The binder covered a helical surface of A-type ATP synthase subunit E from Candidatus Bathyarchaeota. Two stretches far apart in sequence formed this surface, where aromatic and aliphatic side chains lay among glutamates, lysines and arginines.

Target sequence: MKFWGGEESMSQAVAKLGEEIIEEAKAEAQRRIDKAKEEAEKILAEARAEAERAVEEAKAKAREEAKLAERQRLSEVRRQNALRILEAKNRLISEAFKKAYEKLKSLKVESYAESLVKLLEISIPALGTDSVEIMFNKRDLERQSRLLKGLKVPENIKVNVSKQTIDTIGGFILTSSDGKIRLDQTFEARLEAAERKIKKEISKILFG

Starting nanobody (VHH): EVQLVESGGGLVQAGGSLRLSCVASGILYLFDRLAWYRQPPGNERDWVATIRYESTNYADSVKGRFTVSRDNAKNTLYLQMNSLEPEDTATYYCWDSSDDIWGQGTLVTVSS

In silico complex, binder last:
């Protein structure tokens, strides 16, 4: 009597147990693959996040460097422009002083005499001596009585006009009798003082 | 700040001529008073000539022989010295009286 069902049933039980062992091994293998994929995705995500941070840090650094370079360039341009403006202003001031020189040179004698007398009346006492000598150019020396008409001088100060002449377009030099005290009130001297003062003040305004 | 540099000095025979130059390394003001001085060997510095814009003045000892002039485009002061005498032997200096600045000097020797 052959147990076809018995042998077939025991063979089916062994085959079924073998299939369960293989399926359990495949399930474990799949869990290991899935875990490796999760770990790989995490490594890639961390690497991408790190790369993004590095790019954003590089961009932020580049922006700060560009801002600094722009401020430095603008500061240099402003300095160069201030120098150009100062040079242009100095040229305009020099041209104005050339015109003032020509205008002073061409004053009518009445206006000139009024200004001269006013300046003498201030300057003679300011010399601080009891004896003063006035030096004129040749033109004014020859016309001194016309120019000095109405000159008012303190009675305690002796005033003389020198026969020595000076090279000037107008004004005078005062000296004490001993020659030790000197006051230059020529138009050239007054123009010098004015030019230096104005150009100095403009330089202060532009550069502080 | 202005710096002044003289040149054009040298040895010349009596009766000869020289032209000294003084170059400014800055902006000279139009009405600044500029001057030439000279220092003979073993002596004090003597005034020679002054220029302010177009106005000039000279020491009596050089009047008629020396001419001071100015070229504003070149920032240069000149001293033209003619009819030189042995007594003109000196170191010549240019001076900006407004800033009280001196050049280094240039030697002029006049032989008999």
């Amino acid at each position: 009597m052959k147990f076809w069902g018995g042998e077939e049933s025991m063979s089916q039980a062994v085959a079924k147990l073998g299939e369960e062992i293989i399926e359990e091994a495949k399930a474990e293998a799949q869990r290991r693959i899935d875990k490796a994929k999760e770990e790989a995705e995490k490594i890639l995500a961390e690497a991408r996040a790190e790369a993004e941070r590095a790019v954003e840090e590089a961009k932020a650094k580049a922006r700060e460097e560009a801002k600094l370079a722009e401020r430095q360039r603008l500061s240099e341009v402003r300095r160069q422009n201030a120098l150009r403006i100062l040079e242009a202003k100095n040229r305009l001031i020099s041209e104005a002083f050339k015109k003032a020189y020509e205008k002073l040179k061409s004053l009518k004698v009445e206006s000139y005499a009024e200004s001269l007398v006013k300046l003498l009346e201030i300057s003679i006492p300011a010399l601080g001596t009891d004896s003063v000598e006035i030096m004129f150019n040749k033109r004014d020396l020859e016309r001194q009585s016309r120019l000095l008409k109405g000159l008012k001088v303190p009675e305690n100060i002796k005033v003389n006009v020198s026969k020595q002449t000076i090279d000037t377009i107008g004004g005078f030099i005062l000296t004490s009798s001993d020659g030790k005290i000197r006051l230059d009130q020529t138009f050239e001297a007054r123009l010098e003082a004015a030019e230096r003062k104005i150009k100095k003040e403009i330089s202060k305004i532009l550069f502080g | 700040e202005v710096q002044l540099v003289e040149s054009g000095g040298g040895l010349v025979q009596a009766g000869g001529s020289l032209r000294l130059s003084c170059v400014a390394s800055g902006i000279l003001y139009l009405f600044d008073r500029l001057a030439w001085y000279r220092q003979p060997p073993g002596n004090e510095r003597d005034w020679v000539a002054t220029i302010r814009y177009e106005s000039t003045n000279y020491a009596d000892s050089v009047k008629g022989r020396f001419t001071v002039s100015r070229d504003n485009a070149k920032n240069t002061l000149y001293l033209q010295m003619n009819s030189l005498e042995p007594e003109d032997t000196a170191t010549y200096y240019c001076w900006d009286s407004s800033d009280d600045i001196w050049g280094q000097g240039t030697l002029v020797t006049v032989s008999s």

All structures were modeled, and every effect on binding is an estimate that no experiment has tested. Residues are numbered sequentially along each chain, not by an antibody scheme. Each design was compared with its parent, the best sequence up to that point.

The first design made p.Ile27Phe and p.Asp32Gly in CDR1. Neither old residue had assignable contacts, because the starting nanobody could not be placed reliably on the target. Predicted binding was much stronger, and this design became the parent. Phe27 lay against target Leu86, Asn90, Ile93 and Lys199, while Gly32 just grazed target Glu192 and Glu195. The ring may have buried more surface, and losing the aspartate may have eased repulsion from the glutamates, but the design did not separate these effects.

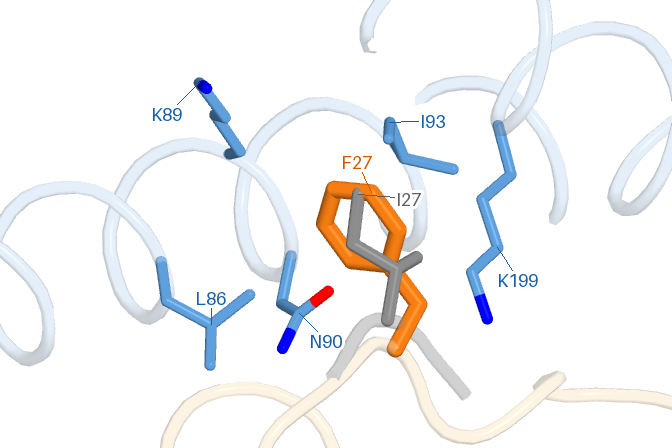
p.Ile27Phe near target Leu86, Asn90, Ile93 and Lys199, with the old binder overlaid on the new pose (old side chain gray, new orange, target residues blue). Throughout, dashed lines are the polar contacts of just the one model drawn; the description keeps to bonds found in a majority of the models.

Next came p.Tyr29His and p.Gly32Lys in CDR1. Tyr29 had rested on target Glu195, Arg196 and Lys199, with Gly32 skimming the glutamates. The pair was predicted to weaken binding and was dropped. His29 no longer reached target Lys199, and Lys32 met target Glu192 but sat near the positive Arg196. The smaller ring, charge repulsion or both could have been responsible.

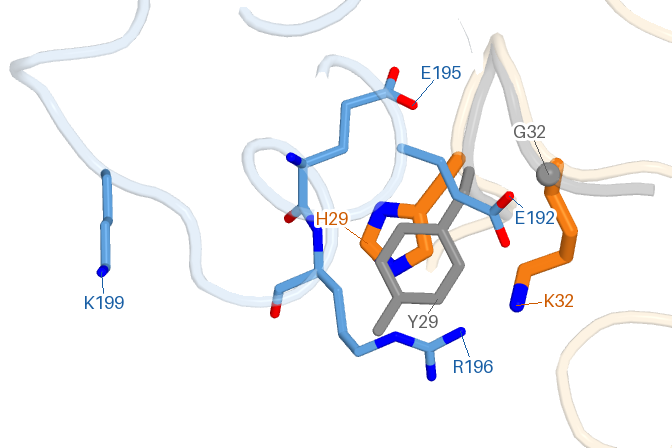
p.Tyr29His and p.Gly32Lys with target Glu192, Glu195, Arg196 and Lys199.

The reversion p.Phe27Ile was combined with p.Ser98Glu in CDR3, replacing the ring beside target Leu86 and Ile93 and a serine hydrogen-bonded to target Glu192. Predicted binding was far weaker, and the parent stayed. No dependable placement emerged even with Gly32 present, which suggested a role for Phe27, although putting a glutamate near target Glu192 could also have hurt.

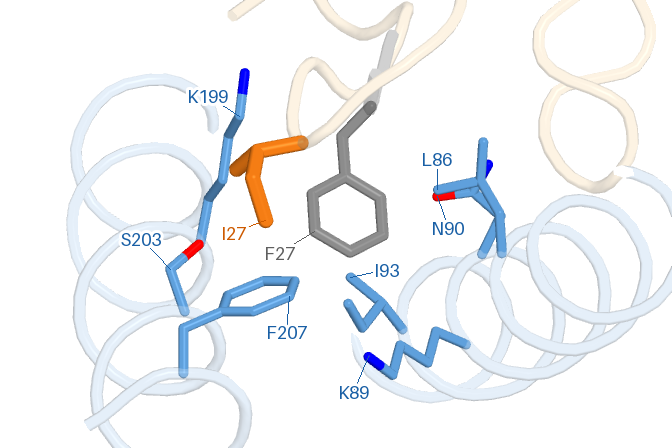
p.Phe27Ile overlaid on the parent's pose, near target Leu86, Asn90, Ile93 and Lys199.

In CDR2, p.Tyr53Leu replaced a ring that touched target Lys98 and Tyr101. The mutation was predicted to impair binding and was not kept. Leu53 retained target Tyr101 but lost Lys98, while binder Phe27 picked up target Ile202. A branched side chain probably spanned the lysine and tyrosine less well than a flat ring.

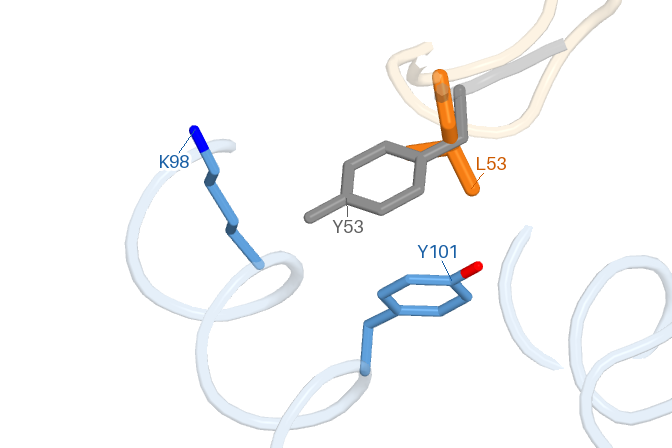
p.Tyr53Leu beside target Lys98 and Tyr101.

Another design made p.Leu30Ile and p.Phe31Arg in CDR1. Leu30 had contacted target Ser94 and Lys98, and Phe31 had nestled among target Phe97, Tyr101, Leu191 and Glu192. Both backbones had hydrogen-bonded to target Glu195. Together the mutations were predicted to weaken binding greatly, and were discarded. The modeled complex was too uncertain to give contacts, but arginine's charge plausibly suited the largely hydrophobic patch poorly.

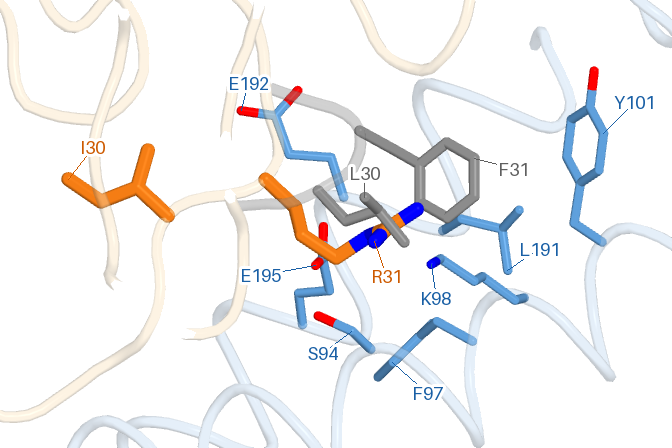
p.Leu30Ile and p.Phe31Arg overlaid on the parent's pose, near target Phe97, Lys98, Tyr101 and Leu191.

With p.Phe31Tyr and p.Tyr53Val, both binder rings touching target Tyr101 changed. Predicted binding was much weaker, so neither mutation was retained. The nanobody had no well-defined position. Burying a hydroxyl at 31 or losing the ring at 53 might have explained this.

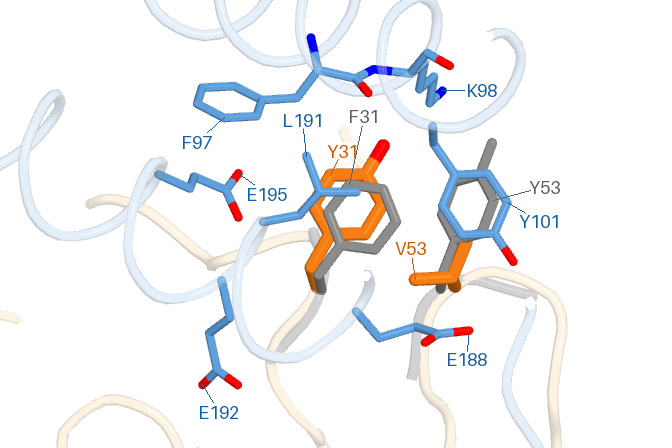
p.Phe31Tyr and p.Tyr53Val with target Phe97, Lys98, Tyr101 and Leu191.

The CDR2 mutations p.Arg52Lys and p.Glu54Pro followed. Arg52 had touched target Glu188 and formed a salt bridge with Glu192, whereas Glu54 had no lasting contact. This combination was predicted to improve binding and became the parent. Lys52 made no persistent contact, but Pro54 settled against target Tyr101. Binder Leu30 gained target Phe97, and framework Ala73 and Lys74 reached target Arg91 and Glu87, respectively. The added packing, perhaps helped by a stiffer loop, apparently outweighed the lost salt bridge, though neither mutation could be credited alone.

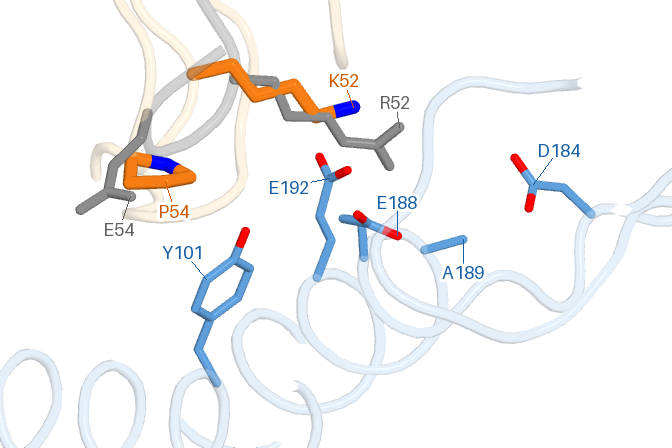
p.Arg52Lys and p.Glu54Pro with target Tyr101, Glu188 and Glu192.

On this parent, p.Phe27His and p.Phe31Leu altered the ring against target Leu86, Asn90 and Lys199 and the ring in the hydrophobic patch. Predicted binding was weaker, and both phenylalanines stayed. His27 touched only target Lys199. Leu31 kept target Tyr101, Leu191 and Glu192 but lost Phe97 and the backbone hydrogen bond to Glu195. Reduced nonpolar packing at either site was a likely cause.

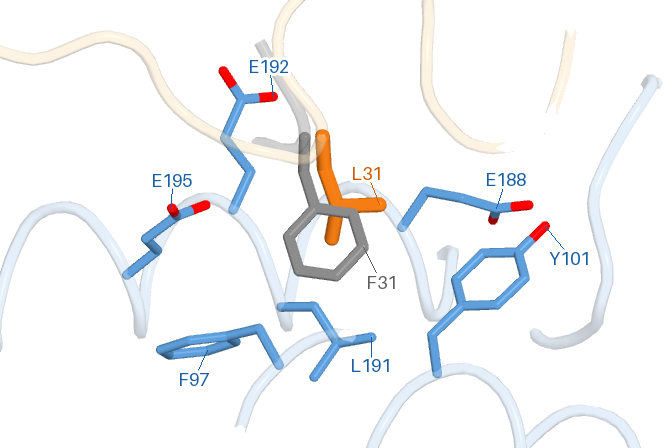
p.Phe31Leu among target Phe97, Tyr101, Leu191 and Glu192.

The next design paired p.Tyr29Leu with p.Asp99Asn. Tyr29 had lain across target Glu195, Arg196 and Lys199, and CDR3 Asp99 had formed a salt bridge with that arginine. The pair was predicted to impair binding severely and was set aside. Without a credible placement, loss of the ring could not be distinguished from loss of the charge.

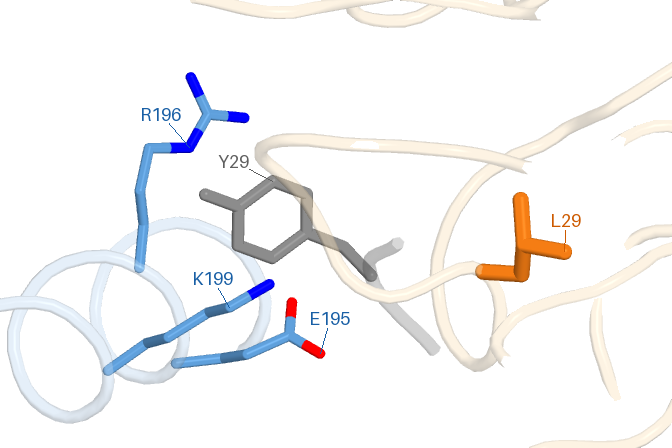
p.Tyr29Leu beside target Glu195, Arg196 and Lys199.

Mutations p.Phe31Ile and p.Pro54Phe replaced the ring in the hydrophobic patch and the proline on target Tyr101. They were predicted to weaken binding sharply, leaving the parent in place. Contacts could not be assigned. Isoleucine may have fitted the patch poorly, or the bulky phenylalanine may have disturbed CDR2.

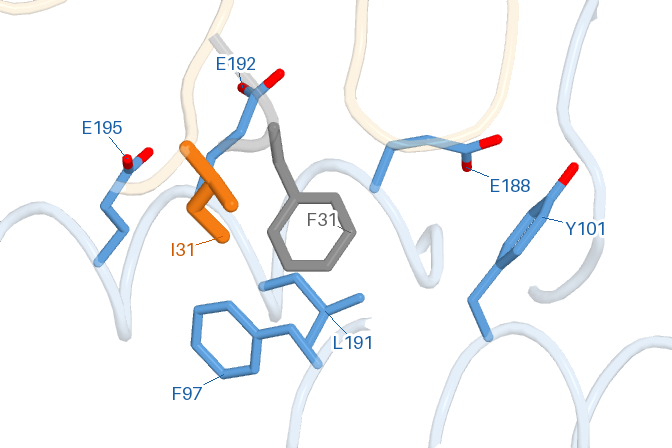
p.Phe31Ile among target Phe97, Tyr101, Leu191 and Glu192.

Alone, p.Tyr53Phe removed the hydroxyl from the ring contacting target Lys98 and Tyr101. Predicted binding was essentially unchanged, and Tyr53 was kept. Phe53 preserved both contacts. Taken with the leucine variant, this implied that the ring mattered more than its hydroxyl.

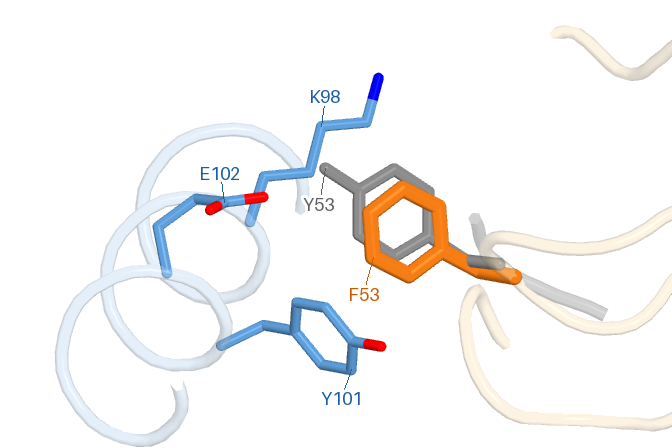
p.Tyr53Phe beside target Lys98, Tyr101 and Glu102.

The mutations p.Phe31Val and p.Pro54Leu revisited the phenylalanine and proline that shared target Tyr101. Predicted binding was far weaker, and the design was dropped. Its position on the target was unresolved. Valine was possibly too small for the patch, and leucine would have lacked proline's backbone constraint.

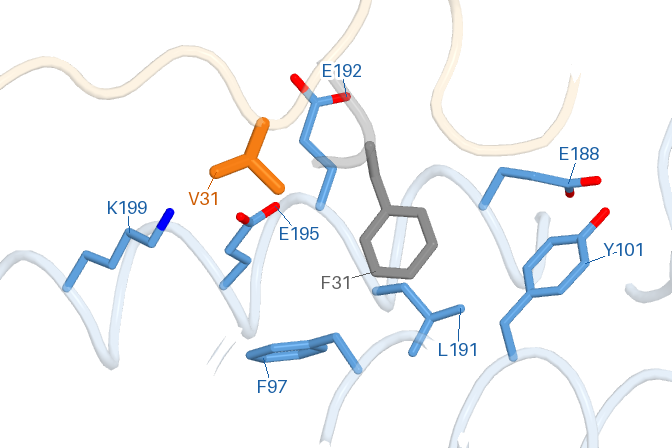
p.Phe31Val overlaid on the parent's pose, near target Phe97, Tyr101 and Leu191.

At the end of CDR1, p.Leu34Asp changed a residue with no sustained target contact. It was predicted to strengthen binding and was carried forward. Asp34 also stayed off the target, and CDR3 lost both the Ser98 hydrogen bond to target Glu192 and the Asp99 salt bridge to target Arg196. The contacts did not explain the gain.

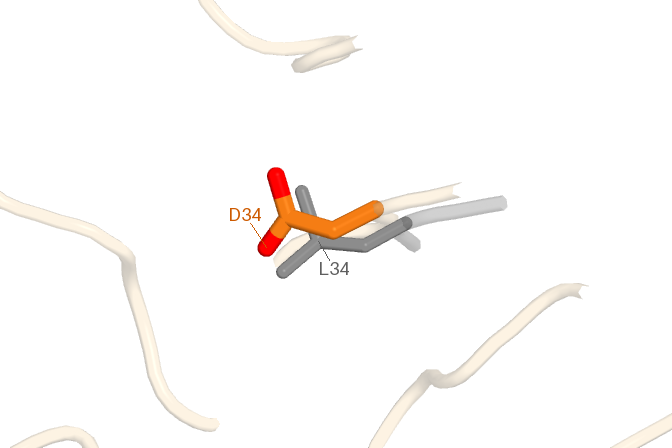
p.Leu34Asp, with no target residue near enough to be drawn.

The Asp34 parent then received p.Phe31Tyr and p.Gly32Thr. Phe31 had contacted target Phe97, Tyr101, Leu191, Glu192 and Glu195, and Gly32 had brushed the two glutamates. The mutations were predicted to impair binding greatly and were not adopted. No trustworthy arrangement was found. Both designs containing Tyr31 had now fared poorly, consistent with an unfavorable hydroxyl, but threonine could also have crowded the loop.

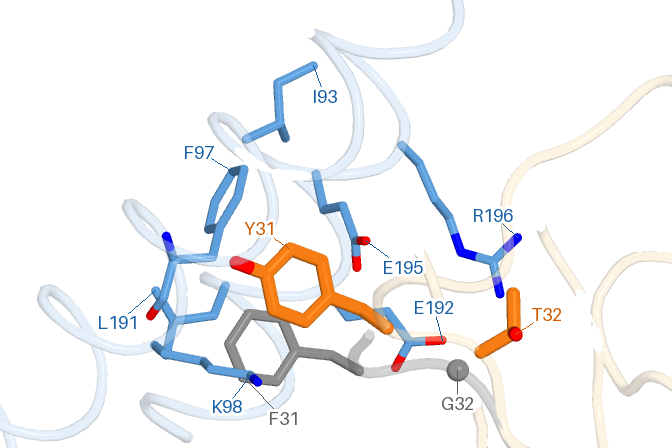
p.Phe31Tyr and p.Gly32Thr overlaid on the parent's pose, near target Phe97, Leu191, Glu192 and Glu195.

The single mutation p.Phe27Gly removed a side chain that by now touched only target Lys199. Predicted binding was much weaker, so Phe27 remained. The nanobody could no longer be positioned with confidence. The ring seemingly contributed more than its contact suggested, or glycine left CDR1 too flexible.

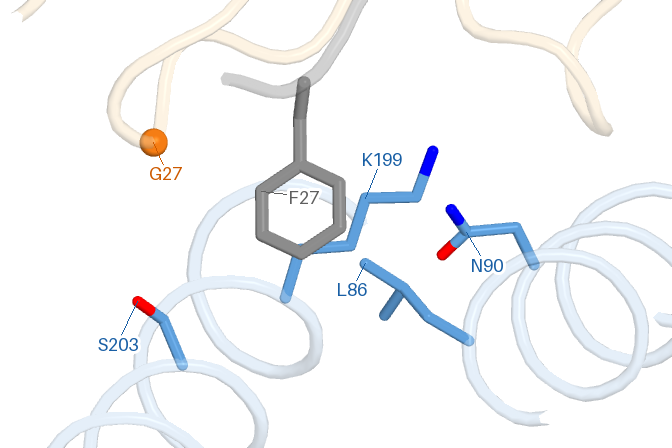
p.Phe27Gly overlaid on the parent's pose, near target Leu86, Asn90 and Lys199.

In another design, p.Leu30Ile and p.Phe31Ile replaced the leucine on target Phe97 and Lys98 and the neighboring ring in the hydrophobic patch. This was predicted to weaken binding severely, and the parent stood. Both backbone hydrogen bonds to target Glu195 survived, and Ile30 touched target Ile93, Ser94, Phe97 and Glu195. However, Ile31 lay against only target Leu191, and binder Tyr29 lost target Lys199. Backbone bonding apparently could not compensate for the altered side-chain fit.

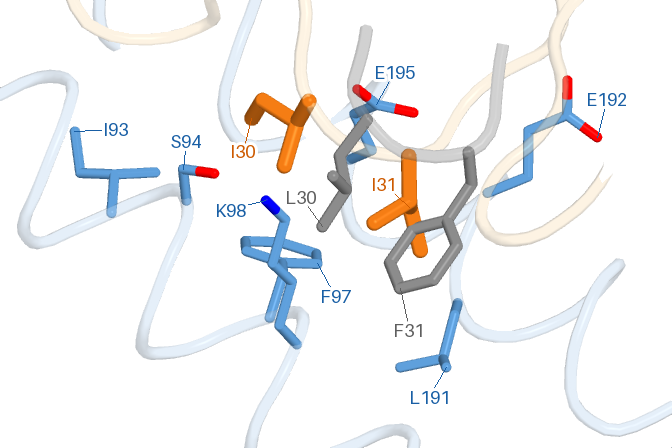
p.Leu30Ile and p.Phe31Ile with target Ile93, Ser94, Phe97, Leu191 and Glu195.

The reversions p.Phe27Ile and p.Pro54Glu replaced residues resting on target Lys199 and Tyr101, respectively. Predicted binding was far weaker, and neither was kept. The model gave no reliable contacts, but the result fitted a contribution from Phe27, Pro54 or both.

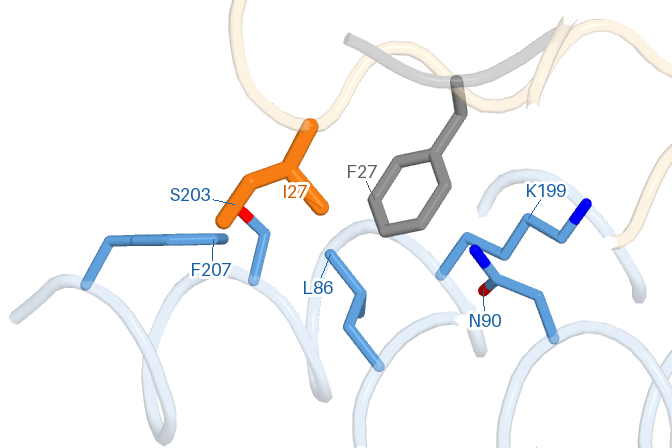
p.Phe27Ile overlaid on the parent's pose, near target Leu86, Asn90 and Lys199.

The best design overall carried p.Ile27Phe, p.Asp32Gly, p.Leu34Asp, p.Arg52Lys and p.Glu54Pro. Its interface was modeled with confidence, and its predicted binding was much stronger than that of the starting nanobody.

Final sequence: EVQLVESGGGLVQAGGSLRLSCVASGFLYLFGRDAWYRQPPGNERDWVATIKYPSTNYADSVKGRFTVSRDNAKNTLYLQMNSLEPEDTATYYCWDSSDDIWGQGTLVTVSS

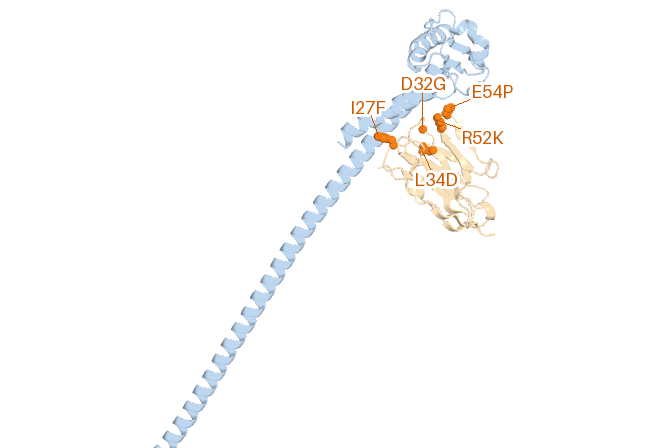
The final complex, with the target pale blue, the binder pale orange and side chains that differ from the start as orange spheres.

The predictions favored an interface carried mainly by binder CDR1. Phe31 occupied the patch formed by target Phe97, Tyr101 and Leu191, with Leu30 alongside, while the binder's Phe27 and Tyr29 rings lay against target Lys199. The loop's backbone hydrogen-bonded to target Lys199 through Leu28 and to target Glu195 through Leu30 and Phe31. In CDR2, they favored tyrosine or phenylalanine at 53, across target Lys98 and Tyr101, and Pro54 accompanied by Lys52. Gly32 and, for unexplained reasons, Asp34 completed the preferred binder, whose framework Ala73 and Lys74 touched target Arg91 and Glu87.

The predictions argued against glycine at binder position 27 and leucine at 53. They also disfavored every design that replaced Tyr29, Leu30, Phe31, Gly32 or Pro54, although those mutations always came in pairs. Despite the target's many charges, salt bridges appeared dispensable, and the models favored aromatic and nonpolar packing supported by backbone hydrogen bonds.